The target is D-lyxose ketol-isomerase from Legionella, possibly a single domain of it.

Target sequence: MDDSSFREIIAKDEDFLIFKLNIDKDTNLPNHKPKGQTTIIPIRGKGYLTKNGDKIEIKPGTAIGLTPNDTHCLVTETSLEVLVVEIL

Starting nanobody, numbered sequentially along the chain: QVQLVESGGGLVQPGGSLRLSCAASGSISSLLAVGWYRQAPGEQRESVASMFIKGYTYYADSVKGRFTISRDNAKNTVALQMNSLKPEDTAVYYCHALELGKSDLPAYWGQGTQVTVSS

Predicted complex (target, then binder):
């Protein structure tokens, strides 16, 4: 994790990892392939996510699903807080 | 499809309590997450509390210790107990739900219920 973001674990067991990711304004987080089915749930702020080349808006009220075959990067326009649910 | 209807908002004095309820048209036991967002005038909507699969919970720092999310699968409802209310809790509160296992599906939202905390 770089200096522009940090995460806080909400829950972790054999089936799930749930955490909050806090990201500074105007940050570009590089591509990462998730280990399992992942849902990004924006709770505050805005930005966008590039998923396999497609740009998807990030704001409260959206939900973005990612699979292990997806590549993505995340770009913030404001400070951004998202909940992330990873299902293994 | 899940349809959500909120109730329980109103005017309350600082330090008071309210209980919000959200009635769902489908089963809420199979959802990835259910919860509450709020939006004050001129501000962005923000998450207040969420309940995830297996009952794991999230609360915004501003409401921890004061708000409690719960669900009743028999009544197909999700509730938010709000204690020790402050003027900064004034907002429209929206019920929110996400389905398990679906990629990029839109979240389900209620129409909102106003909570006003004022002396």
């Amino acid at each position: 994790m770089d200096d522009s973001s940090f995460r806080e674990i909400i829950a972790k067991d054999e089936d799930f990892l749930i955490f909050k990711l806090n990201i500074d304004k105007d940050t570009n987080l590089p591509n990462h392939k998730p280990k399992g089915q992942t849902t990004i749930i924006p709770i505050r702020g805005k930005g966008y996510l590039t998923k396999n080349g497609d740009k998807i808006e990030i704001k409260p009220g959206t939900a973005i699903g990612l699979t292990p075959n997806d590549t993505h990067c995340l770009v913030t326009e404001t400070s951004l807080e998202v909940l992330v649910v990873e299902i293994l | 499809q899940v349809q959500l209807v909120e109730s329980g908002g109103g005017l309350v004095q600082p330090g008071g309590s309210l209980r919000l309820s959200c009635a769902a048209s489908g089963s809420i036991s199979s959802l990835l997450a259910v919860g509450w967002y709020r939006q004050a005038p001129g501000e962005q909507r923000e998450s207040v509390a969420s309940m995830f699969i297996k009952g794991y919970t999230y609360y915004a720092d501003s409401v921890k210790g004061r708000f409690t999310i719960s669900r009743d699968n028999a009544k197909n409802t999700v509730a938010l107990q709000m204690n020790s209310l402050k003027p900064e809790d004034t907002a429209v509160y929206y019920c929110h739900a996400l389905e398990l296992g679906k990629s990029d599906l839109p979240a389900y939202w209620g129409q909102g219920t106003q909570v006003t905390v004022s002396s």

All structures and binding effects described here are computed, and none is measured.

## Mutant 1: S103G

The binder's S103, in CDR3, only grazes target K51 and G65. Against the starting design, S103G is predicted to leave binding essentially unchanged, and it is not kept. The glycine lies loosely against target Q37 and G65, which suggests that the serine hydroxyl contributes little.

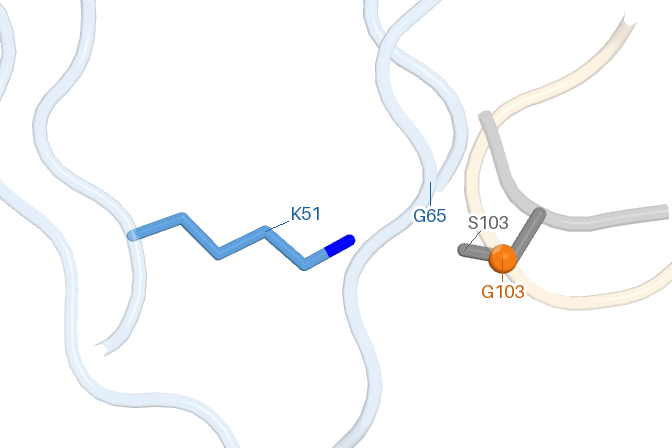
S103G near target K51 and G65, with the old side chain in gray, the new one in orange and target residues in blue. Throughout, dashed lines are the polar contacts of just the one model drawn; a bond that most other predictions lack is treated as absent in the text.

## Mutant 2: S103H

The same lightly engaged serine becomes a larger histidine. S103H is computed to be inconsequential for binding, so the starting sequence remains the working design. The histidine reaches target T67, but this contact apparently adds little.

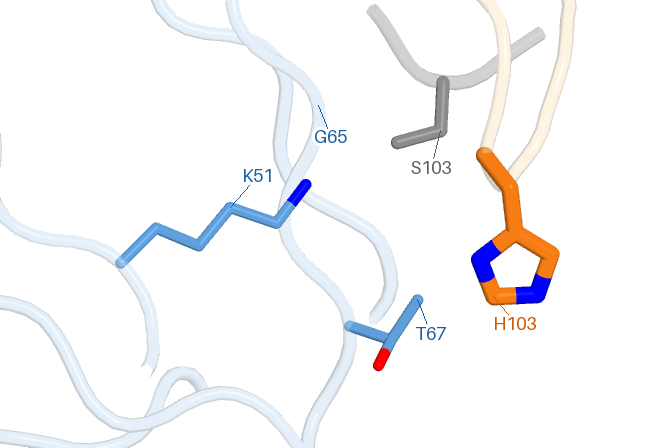
S103H with target K51, G65 and T67.

## Mutant 3: I53P

In CDR2, the binder's I53 rests against target F16. Applied to the working design, I53P favors predicted binding and is carried forward. Proline retains the F16 contact, and the neighboring binder residue K54 now packs against target D15, already its salt-bridge partner. The ring may hold the loop in a shape that presents this lysine well.

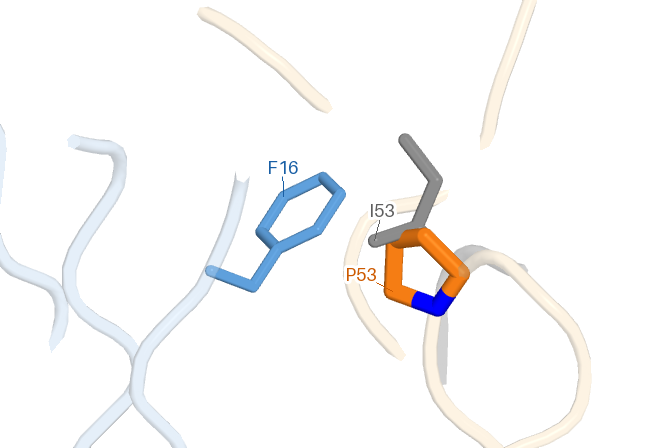
I53P beside target F16.

## Mutant 4: L98I/S103G/L105P

In the binder's CDR3, L98 packs against target I41 and A63, while S103 skims Q37 and G65 and L105 skims A63. Against the working design, L98I/S103G/L105P is predicted to give a better binder, and all three are kept.

I98 preserves the leucine's contacts, the G103 backbone hydrogen-bonds to target Q37, and P105 settles onto target T39 and A63. Closer seating of the loop is a plausible cause. S103G was neutral alone, so the gain probably depends on the other substitutions or on the combination.

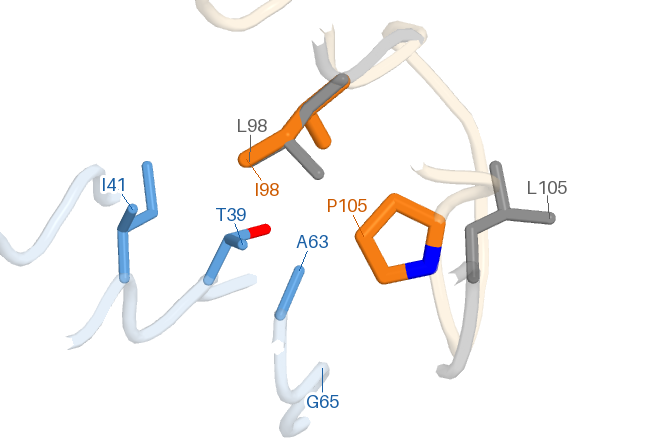
L105P and L98I with target T39, I41, A63 and G65.

## Mutant 5: I98W

The binder's I98, which sits on target I41 and A63, becomes a much bulkier tryptophan. I98W is computed to harm binding and is discarded.

Tryptophan keeps I41 but loses A63. Binder L100 takes over target T39 and V85 from binder L32, and target K51 trades its salt bridge with binder D104 for a hydrogen bond to the G103 backbone. The indole seems too large to fit without rearranging its surroundings.

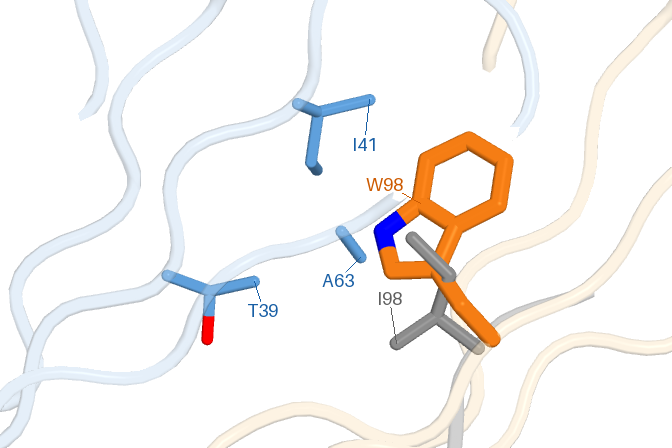
I98W with target T39, I41 and A63.

## Mutant 6: P106V/A107D

The binder's P106 has no persistent target contact, and A107 only brushes target A63. In the model, P106V/A107D favors binding, and the pair joins the working design.

V106 remains unengaged, whereas D107 packs against target T62 and A63 and hydrogen-bonds to the A63 backbone. Binder P105 extends onto target I64 and G65, although binder D104 loses a hydrogen bond to the G65 backbone. The aspartate's bond is an attractive explanation, but removing a proline could also let the loop settle.

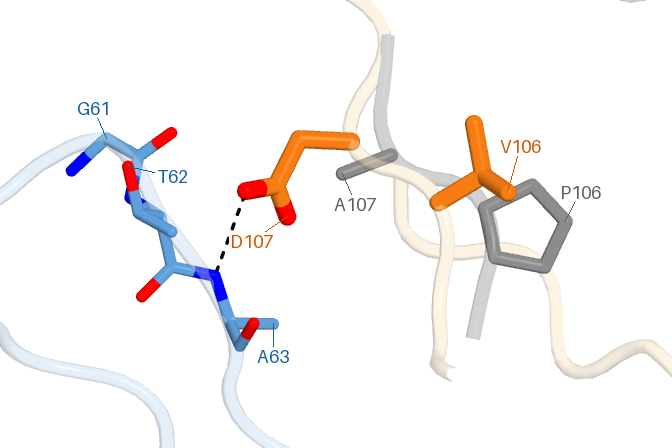
A107D and P106V with target G61, T62 and A63.

## Mutant 7: F52Y/P53I/Y56N

In the binder's CDR2, F52 lies on target I18 and V85 and P53 on F16, while Y56 covers A11, D13 and I18 and hydrogen-bonds to D13. F52Y/P53I/Y56N is predicted to leave a far poorer binder than the working design and is dropped.

No reliable pose emerges, so the new contacts are unknown. Adding a hydroxyl on a nonpolar patch, undoing the proline and removing an aromatic ring could each contribute.

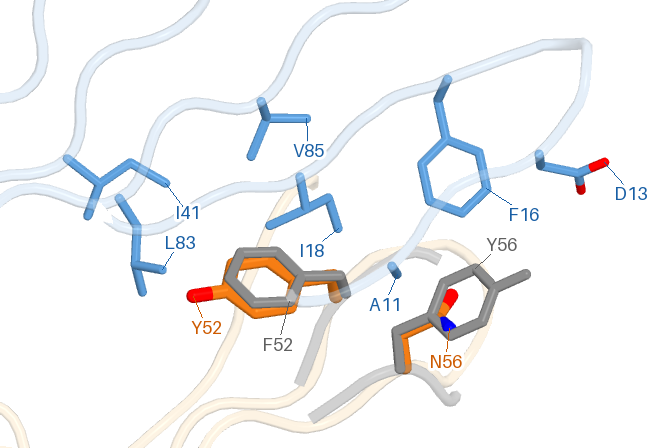
F52Y and Y56N with target A11, D13, F16, I18 and V85.

## Mutant 8: D107Y

The binder's D107 contacts target T62 and A63 and bonds to the A63 backbone. For predicted binding, D107Y is harmful, so aspartate stays. Tyrosine spreads across target G61, T62 and A63 but loses the hydrogen bond. A short polar group that pairs with the backbone appears more useful here than broader coverage.

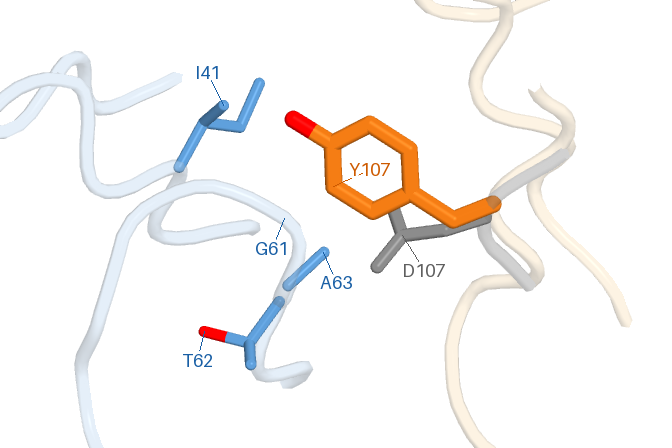
D107Y with target G61, T62 and A63.

## Mutant 9: P53I/D104G/P105V

The binder's P53 touches target F16, D104 forms a salt bridge with K51, and P105 spans T39, A63, I64 and G65. Applied to the working design, P53I/D104G/P105V disfavors computed binding and is set aside.

I53 still meets F16, but G104 has no lasting partner and V105 misses I64. Binder F52 gains target L83, while binder K54, I98 and D107 lose their packing against target D15, A63 and T62, respectively. Reversing the helpful I53P probably accounts for some of the decline, though the CDR3 substitutions may share in it.

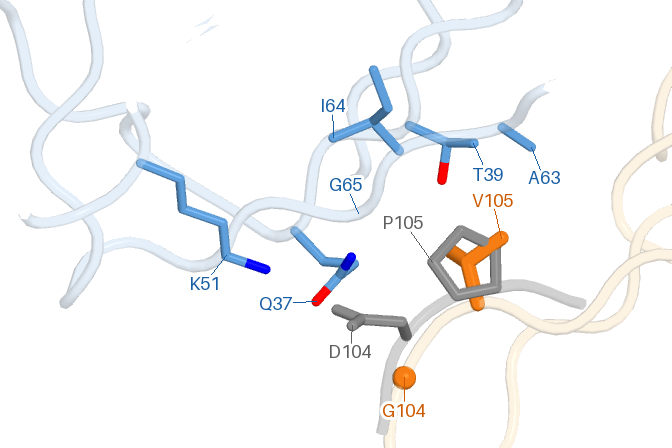
P105V and D104G with target T39, K51, A63, I64 and G65.

## Mutant 10: E99R/G101R/D104N

Neither E99 nor G101 of the binder holds a stable target contact, while D104 pairs with target K51. E99R/G101R/D104N is predicted to make a better binder and becomes the working design.

None of the new residues engages the target consistently, and the salt bridge disappears, although binder F52 picks up target L83. These contacts do not readily explain the gain, which might reflect the more positive charge or an altered loop shape. The K51 salt bridge appears dispensable in this setting.

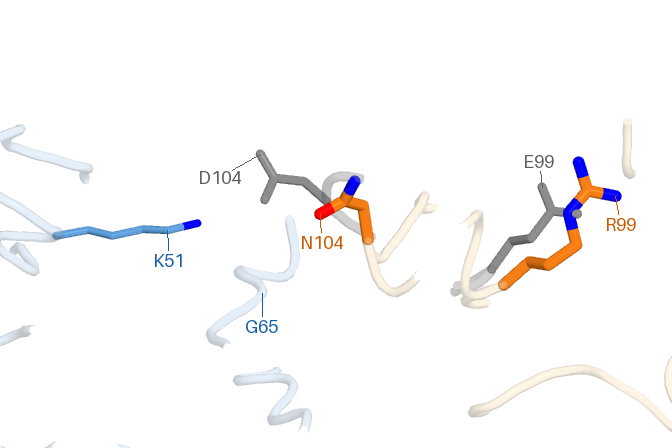
D104N and E99R with target K51 and G65.

## Mutant 11: A33M/L100T

The binder's A33, in CDR1, is marginally in contact with target I41, as L100 is with Q37, T39 and I87. A33M/L100T is computed to be harmful and is not adopted.

M33 packs against I41, and T100 only grazes T39. Elsewhere, binder Y37 leaves target P60, binder D107 no longer packs on A63, and binder W109 loses its hydrogen bond to the G61 backbone. The longer methionine may push the binder off this stretch, but its effect is not separated from that of L100T.

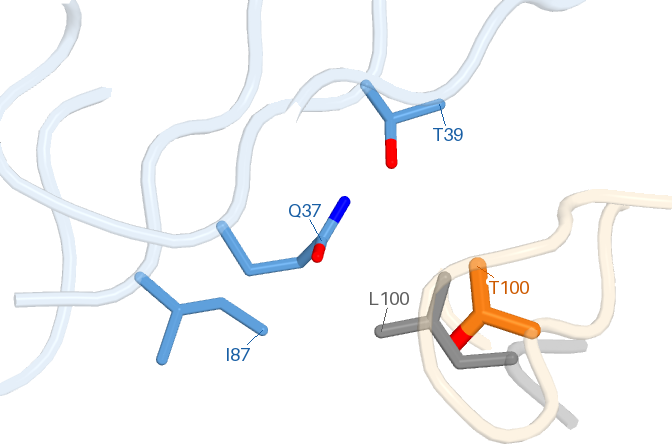
L100T with target Q37, T39 and I87.

## Mutant 12: A33W/F52Y

The binder's A33 sits just within reach of target I41, and F52 covers I18, L83 and V85. Applied to the working design, A33W/F52Y strongly disfavors predicted binding and is rejected.

W33 contacts I41 and L83, while Y52 keeps only I18 and V85. Packing is also lost between binder L32 and target V85, binder K54 and target D13, and binder D107 and target A63. Crowding by tryptophan would fit the previous mutant, but F52Y also appeared in an earlier steep decline, so either may be responsible.

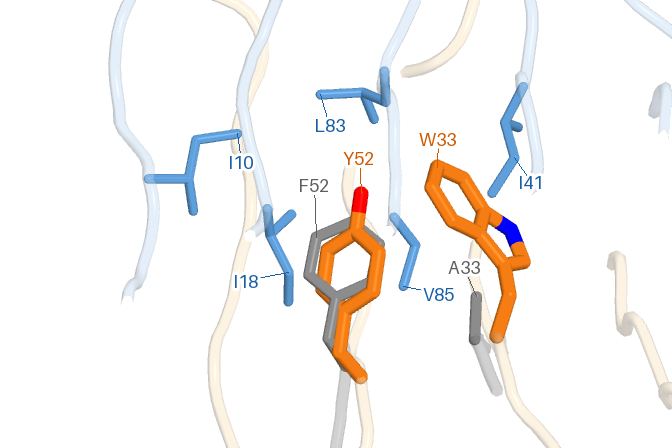
F52Y and A33W with target I18, I41, L83 and V85.

## Mutant 13: L32D/S50D/Y56L

The binder's L32 packs against target T39 and V85, S50 skims L83, and Y56 lies over A11, D13 and I18, hydrogen-bonding to D13. L32D/S50D/Y56L is predicted to yield a much poorer binder, and the working design stands.

The model finds no dependable binding arrangement. Placing carboxylates against a largely hydrophobic surface is probably costly, and leucine cannot supply the tyrosine's hydrogen bond.

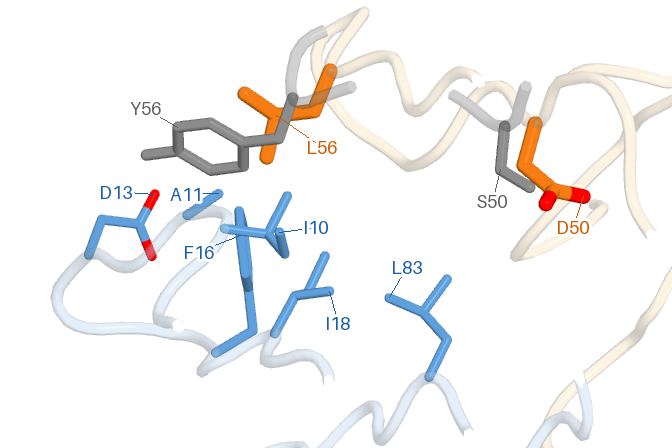
Y56L and S50D with target A11, D13, I18 and L83.

## Mutant 14: S50L/K54D/Y56M

The binder's S50 lightly touches target L83, and K54 lies against F16 while forming salt bridges with D13 and D15. Y56 also bonds to D13 and packs on A11 and I18. For computed binding, S50L/K54D/Y56M is very harmful and is not retained.

L50 only brushes target I41 and L83. D54 brings a negative charge close to D13, and M56 contacts A11, F16 and I18 without the hydrogen bond. Binder D107 gains target G61, but binder L32, Y58 and W109 lose interactions with V85, I10 and G61, respectively. Replacing attraction with repulsion at the acidic patch is a likely contributor.

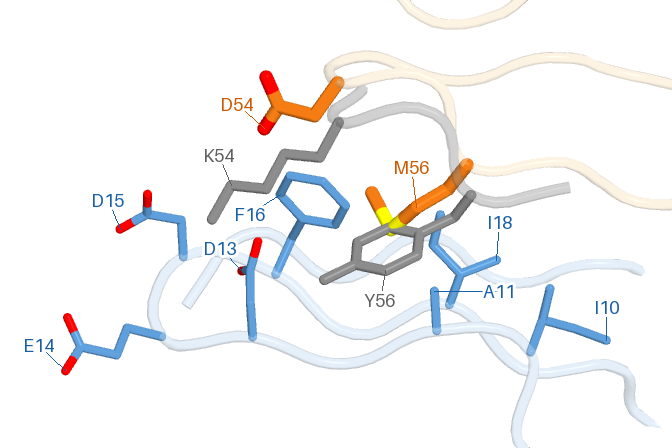
Y56M and K54D with target A11, D13, D15, F16 and I18.

## Mutant 15: G103T

The backbone of binder G103 hydrogen-bonds to target Q37. In the prediction, G103T is binding-neutral, and glycine remains. Threonine preserves the bond and adds packing against target Q37 and T67. As with the earlier single substitutions here, side-chain identity seems to matter little.

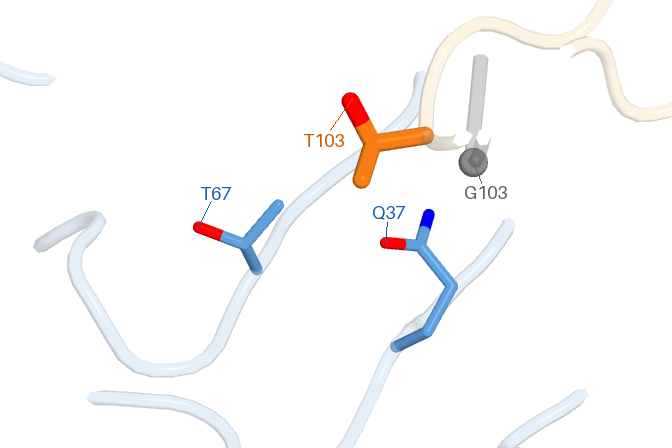
G103T with target Q37 and T67.

## Mutant 16: F52M/P53F/T57I

The binder's F52 rests on target I18, L83 and V85, P53 meets F16, and T57 grazes I10. Against the working design, F52M/P53F/T57I is predicted to give a poorer binder and is discarded.

M52 loses V85, F53 reaches F16, V85 and I87, and I57 stays peripheral. Binder Y56 gains target F16, but binder K54 loses its salt bridge to D13 and its packing against both aspartates. This is consistent with proline positioning the lysine, although the other substitutions may contribute.

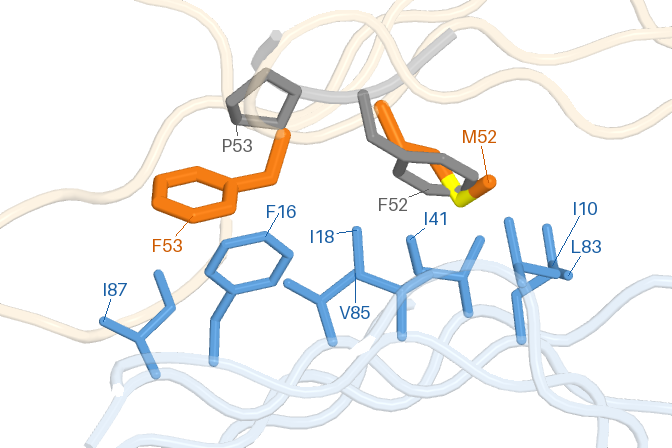
F52M and P53F with target F16, I18, L83, V85 and I87.

## Mutant 17: Y58F/I98V

The binder's Y58 packs against target I10, I43 and L83, and I98 against I41. Y58F/I98V is computed to be inconsequential and is not carried forward.

F58 keeps the same partners, and V98 touches target I41 and A63. Binder F52 gains target I10 as binder Y56 loses I18. Barring offsetting effects, neither the hydroxyl at 58 nor the extra carbon at 98 seems necessary.

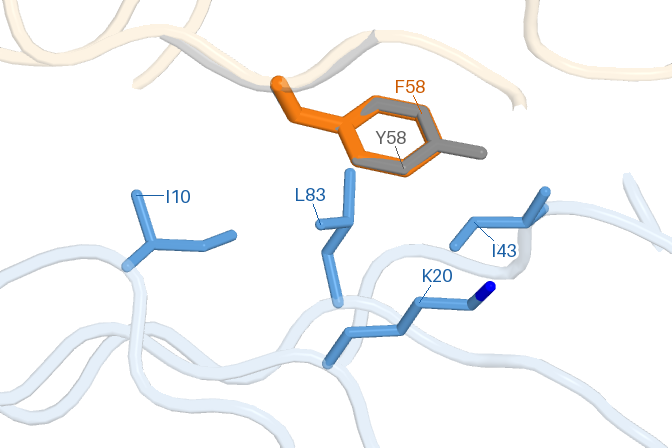
Y58F with target I10, I43 and L83.

## What the predictions favor

The best design is mutant 10, which carries I53P/L98I/E99R/G101R/S103G/D104N/L105P/P106V/A107D. It is predicted to bind far better than the starting nanobody, with a confidently modelled interface.

Final sequence: QVQLVESGGGLVQPGGSLRLSCAASGSISSLLAVGWYRQAPGEQRESVASMFPKGYTYYADSVKGRFTISRDNAKNTVALQMNSLKPEDTAVYYCHAIRLRKGNPVDYWGQGTQVTVSS

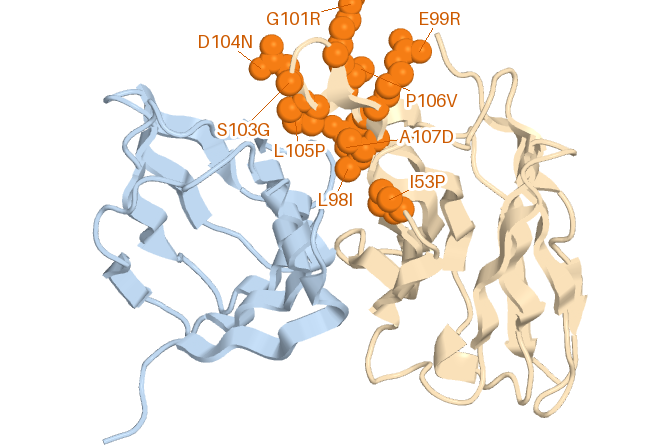
The final complex, with the target in pale blue, the binder in pale orange and side chains that differ from the start as orange spheres.

The predictions favor nonpolar coverage of the target's strands. On the binder, this means leucine at 32 against T39 and V85, phenylalanine at 52 against I18, L83 and V85, an aromatic ring at 58 against I10 and I43, and a modest aliphatic residue at 98 against I41. The target's D13, D15 and F16 are best met by binder K54 and Y56, with proline at 53.

In CDR3, the favored arrangement places P105 over target T39 and A63 to G65, with D107 bonded to the A63 backbone. Position 103 is tolerant, and the salt bridge to target K51 can be given up. Binder framework residues Y37, Q44, E46, S47 and W109 hold the target's P42 to G45, P60 and G61, though none was varied.

Tryptophan at binder position 98, tyrosine at 107 and isoleucine in place of P53 are disfavored. On the weaker evidence of combined substitutions, so are bulk at 33, acidic residues at 32, 50 or 54, and replacement of F52 or Y56. Added contact does not reliably improve predicted binding, particularly when it displaces interactions already in place.